# Designing a minibinder against a DUF4124 domain-containing protein

The target is a DUF4124 domain-containing protein from Gammaproteobacteria.

Target sequence: MCIRDSPLPPSTPAPTIQQKPADPEQKAIDDKVKQQVAKEEAERKQFCEETRNNLAQLKNNPRVRVDEGKGELRRLGEEERQERIAKAEKAIQENCR

Starting binder sequence: SSPAEQIEDLQLEIIGVIILTNEIIAKNLGKKKGKRIIRQVRRRAARQIRRYQRRIRRLQRQL

The predicted pose of the binder on its target:
Amino acid sequence: MCIRDSPLPPSTPAPTIQQKPADPEQKAIDDKVKQQVAKEEAERKQFCEETRNNLAQLKNNPRVRVDEGKGELRRLGEEERQERIAKAEKAIQENCR
Amino acid sequence: SSPAEQIEDLQLEIIGVIILTNEIIAKNLGKKKGKRIIRQVRRRAARQIRRYQRRIRRLQRQL
């Protein structure tokens, strides 16, 4: 019954080591990780809402104008508008549920 | 007539600002230094949009 020989000498100091959830330093680290994850999820949700709204604006407004530098505005060509629509749809598929 | 056309152009410019800003955000989402860039571009866009909205309100009074 090579069954019980290894458990027989449990280290007596080990009892306090197994109280990992009470470690305040580890809890502080865990809380920071939870906060960071929550911030990233909130940012993703905001991006998704904004992207869905942008997609609707692109589809509804064929005369959208963009400033691509130096303060000069130009109207999007139809090919470029369709390209930005596709980018928005892809971003939704990749980042939004 | 002319104020109405200017208002439409400014509304299209606002849409363009939002679209370009969102594309920059998409490139920086989830990246180490992306949070600073996203905050910066959102702040810039908000300033630009407020300027366009003020122009629109002035033109609306001419209708």

Every structure and binding outcome described here is predicted by computation rather than measured.

## Design 1: L12Y and I15V

Do L12Y and I15V give the target a stronger partner than the starting binder, our first reference?

Prediction: No, a weaker one. In the reference, binder Leu12 rests on target Arg63, and binder Ile15 on target Gln57 and Val64. With both first-helix residues changed, the binder cannot be placed reliably, so contacts cannot say which mutation matters.

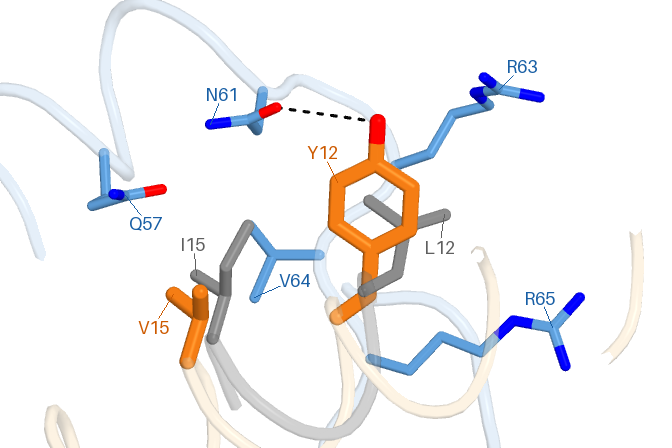
L12Y and I15V near target Gln57, Arg63 and Val64, with old side chains gray, new ones orange and target residues blue. These views use one predicted model apiece and draw its polar contacts as dashes; the discussion ignores those that don't recur across predictions.

## Design 2: E13A

If the binder carries E13A, does its binding get stronger?

Prediction: Yes, much stronger. Binder Glu13 lies against target Arg65 and Leu73, forming a salt bridge with the arginine. Alanine keeps only the Leu73 contact, but binder Leu12 now packs against target Arg65 and makes a backbone-to-backbone hydrogen bond with it. Binder Leu20 also reaches target Arg84. The smaller side chain probably lets the main chains approach, which seems worth more than the salt bridge. This design becomes the reference.

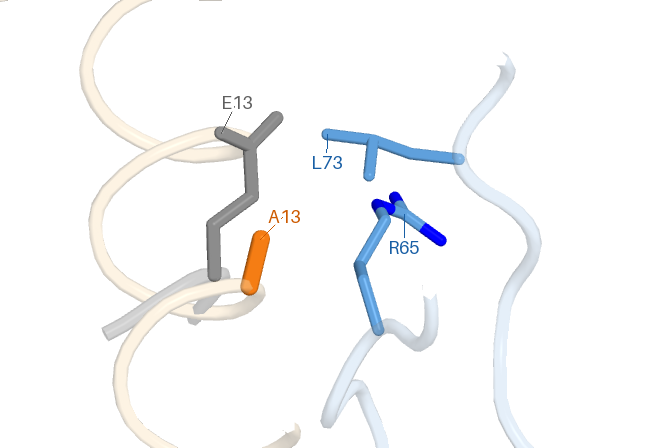
E13A beside target Arg65 and Leu73.

## Design 3: I15L and R42Y

Relative to the reference, are I15L and R42Y expected to raise or lower binding?

Prediction: Lower it, most likely by a lot. Binder Leu15 keeps the isoleucine's partners and adds target Asn61. On the binder's second helix, Tyr42 gives up the arginine's salt bridge to target Glu50 and only grazes the surface. Either leucine's different branching or the aromatic ring could be responsible.

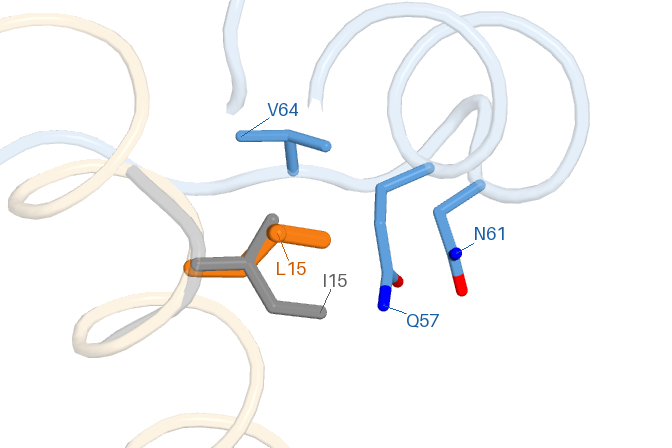
I15L among target Gln57, Asn61 and Val64.

## Design 4: L12V

Does L12V give the target a stronger partner than the reference?

Prediction: No, a far weaker one. Binder Leu12 spans target Arg63, Val64 and Arg65, whereas valine touches only Arg65 and loses the backbone hydrogen bond. Binder Asn22 and Glu23 also lose their links to target Thr51 and Lys87, respectively. A short side chain that branches next to the backbone appears to seat the helix poorly.

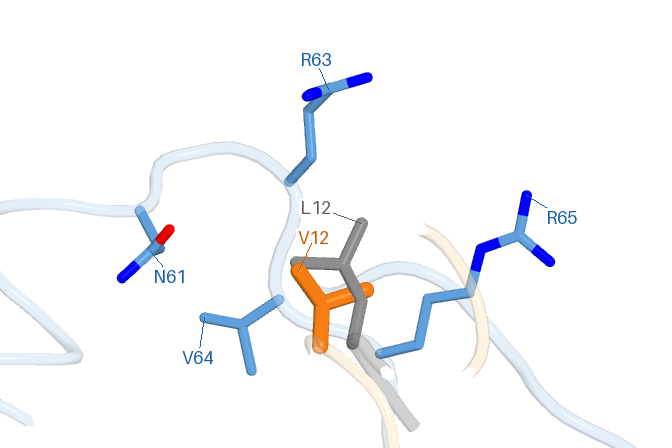
L12V beside target Arg63, Val64 and Arg65.

## Design 5: N22Y and A26M

With N22Y and A26M, does the binder hold the target more tightly?

Prediction: No, binding weakens. Binder Tyr22 keeps the asparagine's hydrogen bond to target Thr51, but its packing moves from target Phe47 to Glu50, Thr51 and Asn54. Binder Met26 meets target Phe47, as alanine does. Binder Asp9, Ile19 and Leu20 lose some packing, suggesting that the added bulk shifts the helix.

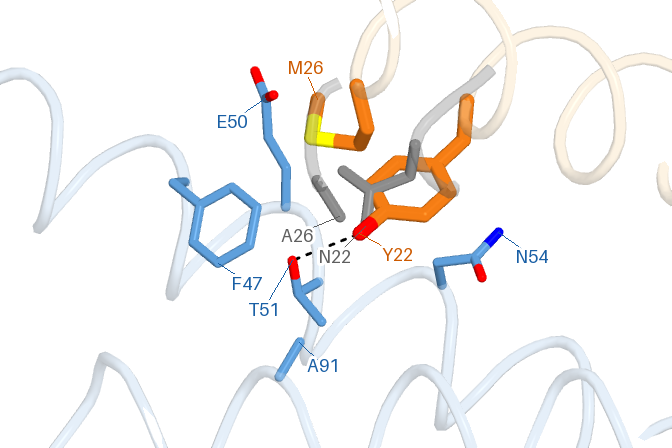
N22Y and A26M near target Phe47, Glu50, Thr51 and Asn54.

## Design 6: I19R and R42N

Should I19R and R42N raise or lower binding compared with the reference?

Prediction: Lower it sharply. In the reference, binder Ile19 sits against target Asn54 and Leu58, and binder Arg42 pairs with target Glu50. The variant has no dependable modelled position. Burying a charge beside a leucine is a plausible cost, though R42N may contribute.

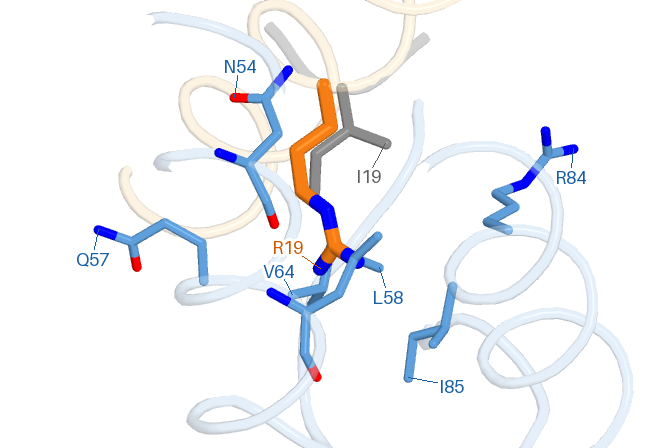
I19R laid onto the reference pose, near target Asn54, Leu58 and Arg84.

## Design 7: L12D and I19V

Do L12D and I19V make a stronger partner for the target than the reference?

Prediction: Yes, a stronger partner. Binder Asp12 retains the leucine's packing and backbone bond, adding a hydrogen bond to target Asn61 and a salt bridge to target Arg63. Binder Val19 keeps target Asn54 and Leu58 and adds Arg84. A carboxylate seems well matched to the polar target loop, but either mutation could supply the gain. Both join E13A in the reference.

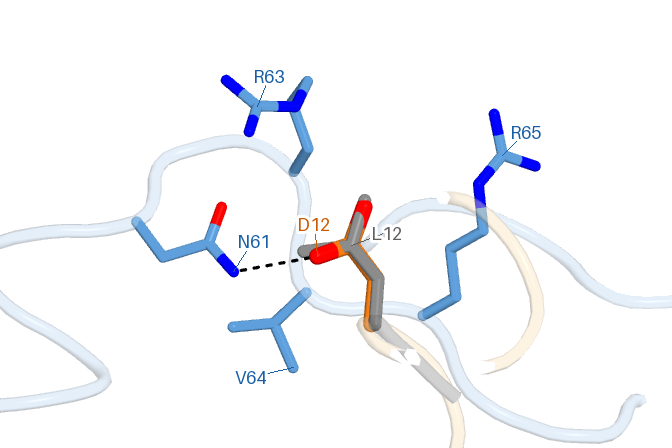
L12D beside target Asn61, Arg63, Val64 and Arg65.

## Design 8: L20F

If the binder carries L20F, does binding strengthen?

Prediction: No, it weakens greatly. Binder Leu20 fits against target Val66 and Arg84, while phenylalanine leaves Val66 and merely brushes Arg84. New contacts elsewhere, including a hydrogen bond from binder Tyr52 to target Asp67, do not compensate. Both side chains are hydrophobic, so the rigid ring's shape is the likely problem.

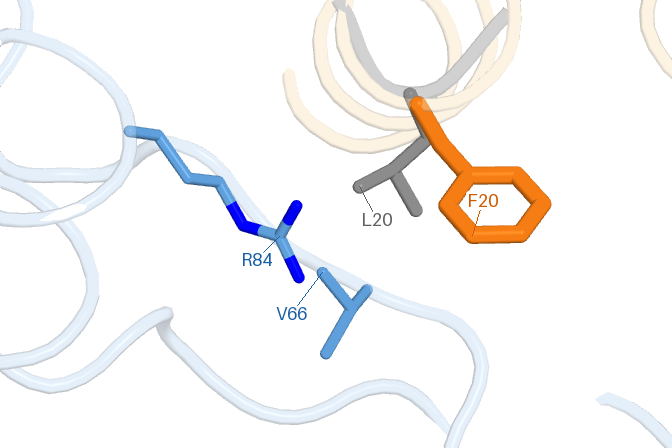
L20F with target Val66 and Arg84.

## Design 9: V19L and L29K

Relative to the reference, are V19L and L29K likely to raise or lower binding?

Prediction: Lower it, by a wide margin. In the reference, binder Val19 contacts target Asn54, Leu58 and Arg84, and Leu29 in the binder's loop covers target Phe47 and Asn95. No trustworthy arrangement emerges for the variant, so crowding at position 19 and an unwelcome charge at 29 remain guesses.

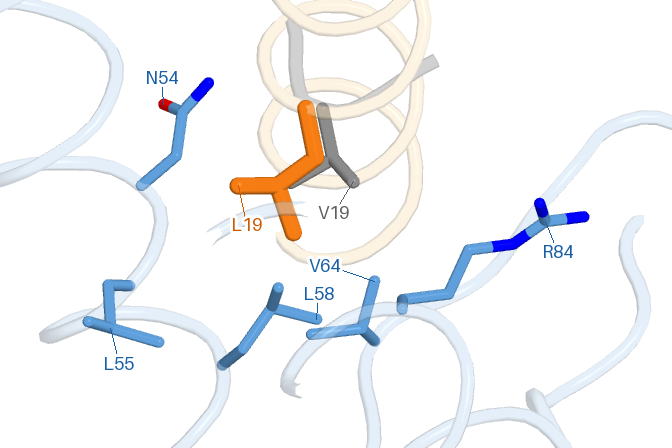
V19L laid onto the reference pose, near target Asn54, Leu58 and Arg84.

## Design 10: R42K

Does R42K offer the target a stronger partner than the reference?

Prediction: No, an equivalent one. Binder Arg42 forms a salt bridge with target Glu50, whereas lysine only skims target Gln46. That bridge therefore seems dispensable, and its loss alone is unlikely to explain design 3. The reference keeps arginine.

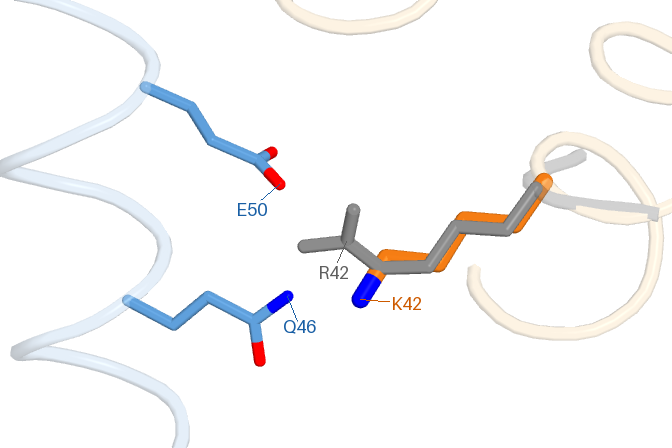
R42K near target Gln46 and Glu50.

## Design 11: D12W and N22Y

If the binder takes on D12W and N22Y, does its binding get stronger?

Prediction: No, it gets much weaker. In the reference, binder Asp12 bonds with target Asn61, Arg63 and Arg65, while binder Asn22 meets target Phe47 and Thr51. The variant's placement is too uncertain to read contacts from. Tryptophan may be too bulky for the target loop, although N22Y also appears in the unsuccessful design 5.

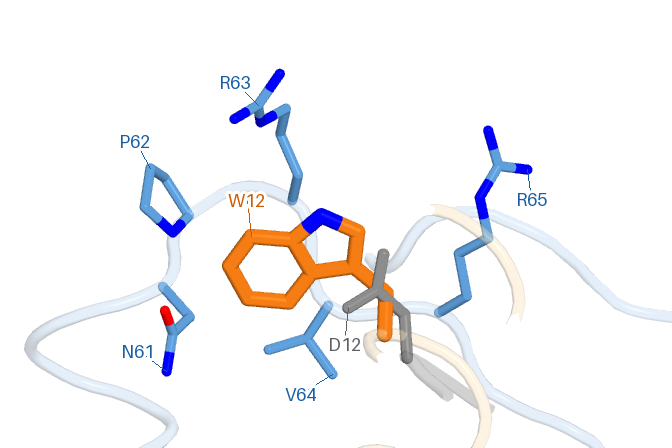
D12W beside target Asn61, Pro62, Arg63 and Arg65.

## Design 12: D9L and A13R

Are D9L and A13R expected to raise or lower binding against the reference?

Prediction: Lower it substantially. Binder Leu9 still touches target Arg65 but cannot make the aspartate's salt bridge. Binder Arg13 keeps the alanine's contact with target Leu73, while binder Asp12 loses its hydrogen bond to target Asn61. Removing a negative charge and adding a bulky positive one near target Arg65 probably unsettles this region.

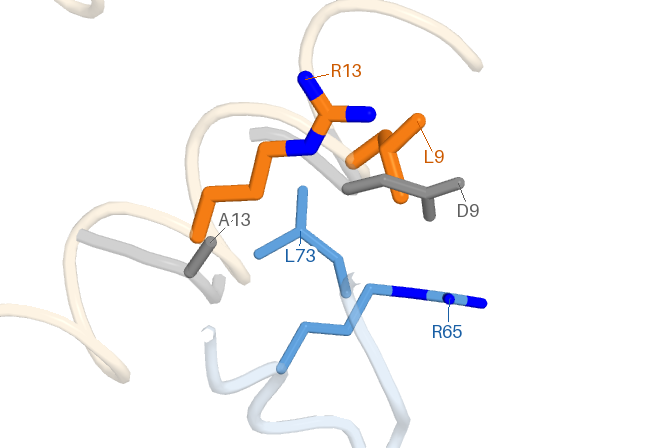
D9L and A13R with target Arg65 and Leu73.

## Design 13: I25K and Y52W

Do I25K and Y52W give the target a stronger partner than the reference?

Prediction: No, a weaker one. Binder Lys25 stays on target Phe47 and pairs with target Glu50, which loses its bridge to binder Arg42. Binder Trp52 rests on target Leu73, which the tyrosine hardly reaches. The contacts give no clear cause, though lysine may cover an aromatic ring less well than isoleucine.

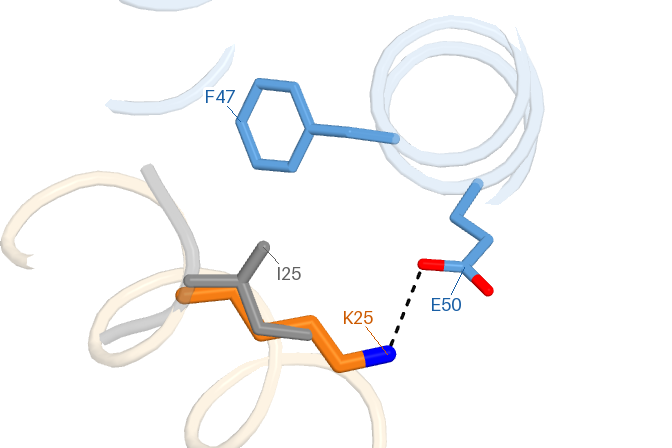
I25K near target Phe47 and Glu50.

## Design 14: D12N and K35R

With D12N and K35R in the binder, does binding get stronger?

Prediction: Yes, it gets stronger. Binder Asn12 trades the salt bridge with target Arg63 for a hydrogen bond to that residue's backbone, keeping its other contacts. Unlike aspartate, asparagine has a side chain that can donate such a bond. Binder Arg35 hydrogen-bonds to target Gln36 and lies against target Lys39 despite their like charges, whereas the lysine it replaces scarcely meets the target.

The backbones of binder Ile15 and Val19 also gain hydrogen bonds to target Asn54, while binder Asn22 loses its contacts. The mutations' effects cannot be separated, and both enter the reference.

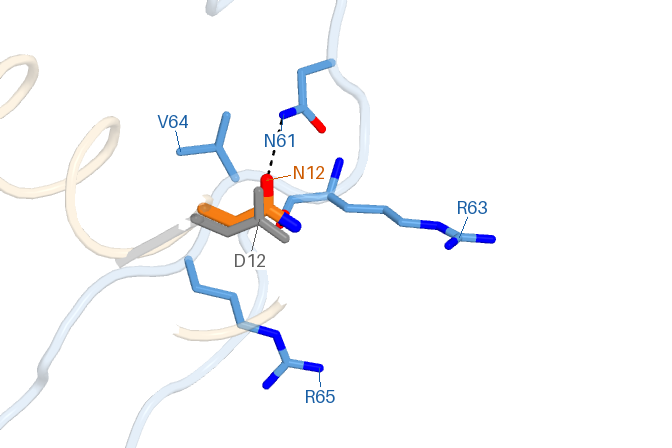
D12N beside target Asn61, Arg63, Val64 and Arg65.

## Design 15: R35Y

Relative to the reference, should R35Y raise or lower binding?

Prediction: Neither; binding likely stays about the same. Binder Tyr35 remains against target Lys39, shedding both the hydrogen bond to target Gln36 and the close approach of like charges. These effects may cancel, or the position may matter little. The reference keeps Arg35.

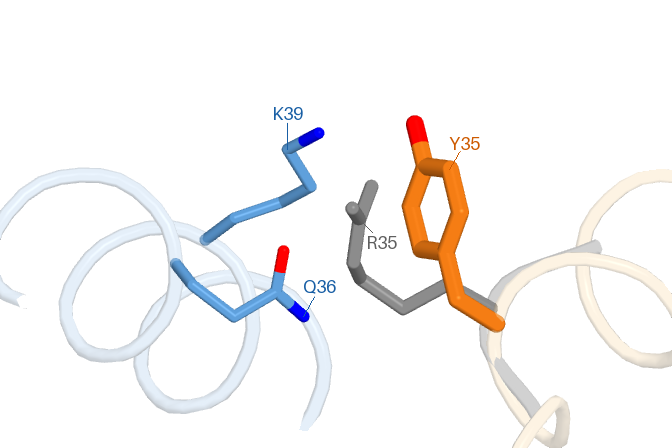
R35Y with target Gln36 and Lys39.

## Design 16: N12L and R42Y

Do N12L and R42Y make a stronger partner than the reference?

Prediction: No, a much weaker one. Binder Leu12 preserves the packing and the backbone bond to target Arg65, but cannot make asparagine's hydrogen bonds to target Asn61 and Arg63. Binder Tyr42 replaces salt bridges to target Glu43 and Glu50 with a hydrogen bond and packing at Glu50. This fits a polar preference at position 12, but R42Y also accompanies the large drop in design 3.

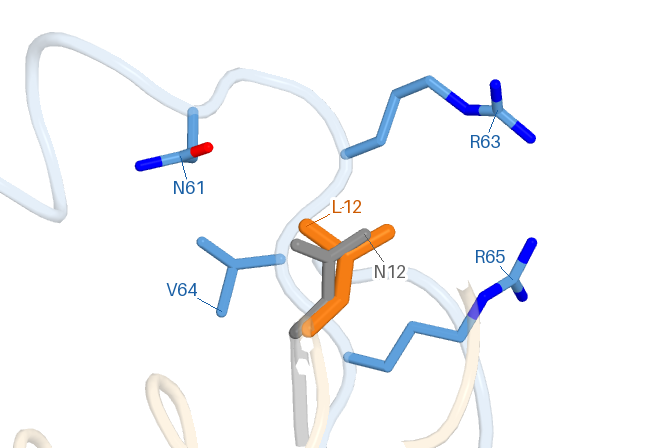
N12L beside target Asn61, Arg63, Val64 and Arg65.

## Design 17: I15S and A26F

If the binder carries I15S and A26F, does its hold on the target tighten?

Prediction: No, it loosens greatly. Binder Ser15 still touches target Gln57 and Val64 and adds hydrogen bonds to Gln57 and Asn61. Binder Phe26 reaches target Ala91 as well as Phe47. However, binder Val19 loses its backbone bond to target Asn54 and its contact with target Arg84. The new bonds may not repay a smaller nonpolar surface at position 15, or the ring at 26 may displace the helix.

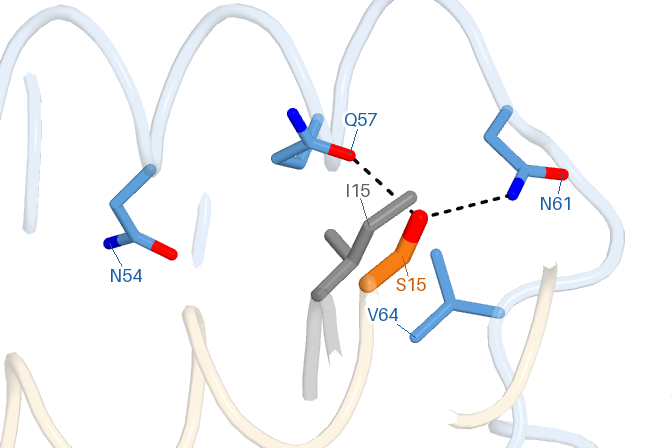
I15S among target Asn54, Gln57, Asn61 and Val64.

## Design 18: L29K and R35K

Compared with the reference, are L29K and R35K expected to raise or lower binding?

Prediction: Lower it, most likely steeply. Binder Leu29 contacts target Glu43, Phe47 and Asn95, but lysine retains only Phe47. Binder Lys35 has no lasting contact, and the backbone bonds to target Asn54 disappear. Since position 35 tolerates tyrosine and L29K also features in design 9, losing the leucine is the likelier cause, though it is never tested alone.

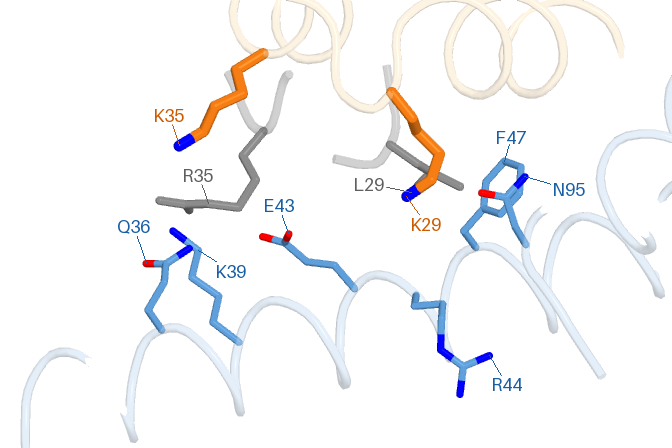
L29K and R35K near target Gln36, Lys39, Glu43, Phe47 and Asn95.

## Design 19: A13Y and A26V

Do A13Y and A26V give the target a stronger partner than the reference?

Prediction: No, a far weaker one. In the reference, binder Ala13 faces target Leu73 and binder Ala26 faces target Phe47. With both enlarged, the modelled complex is too uncertain to interpret. One or both sites may lack room for more than a methyl group.

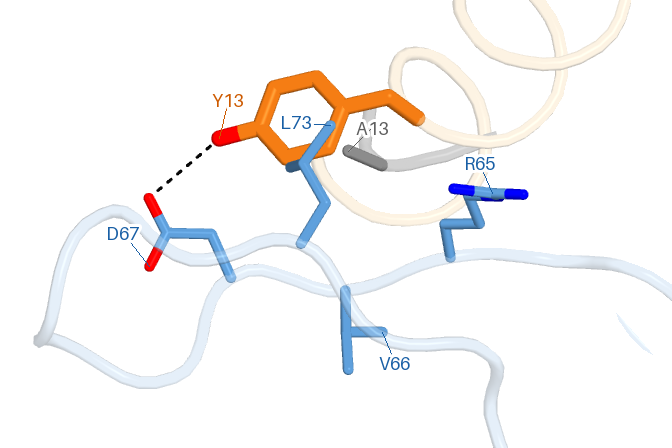
A13Y near target Arg65, Val66, Asp67 and Leu73.

## What the target wants from a binder

The best overall is design 14, which carries L12N, E13A, I19V and K35R relative to the starting binder and is predicted to bind far better than it.

Final binder sequence: SSPAEQIEDLQNAIIGVIVLTNEIIAKNLGKKKGRRIIRQVRRRAARQIRRYQRRIRRLQRQL

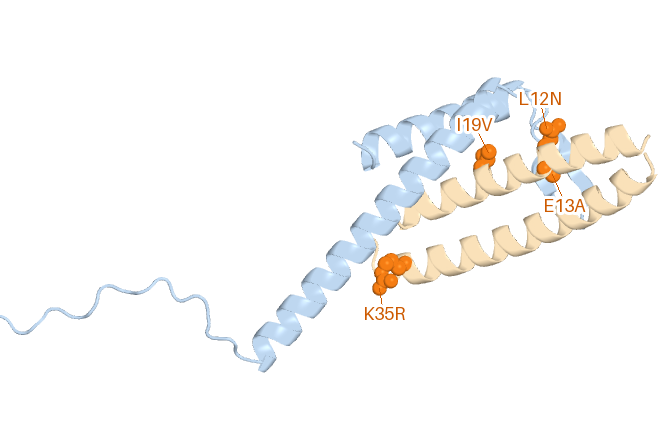
The whole final complex, with the target pale blue, the binder pale orange and side chains that differ from the start as orange spheres.

The predictions favor a binder whose first helix lies close to target Asn61 through Arg65. Alanine at binder position 13 has the clearest support, since it gives a large gain alone. At position 12, the best designs use a compact polar residue, asparagine or aspartate, that bonds to the target loop while keeping the backbone link to target Arg65. Binder Glu8 and Asp9 complement target Arg63 and Arg65 with opposite charges.

Further along, the predictions favor aliphatic side chains of matching size: binder Ile15 on target Val64, Val19 on target Leu58, and Leu20 on target Val66. Binder Ile25, Ala26 and Leu29 surround target Phe47, and binder Glu23 pairs with target Arg84 and Lys87. The second helix appears more forgiving, accepting tyrosine at 35 or lysine at 42.

The predictions argue most directly against valine at binder position 12 and phenylalanine at 20. Paired mutations also suggest avoiding aromatics at 12, larger residues at 13, 19, 22 and 26, replacements for Ile15, lysine at 25 or 29, and tyrosine at 42. Overall, they favor a close fit of the first helix over extra side-chain contacts that disturb it.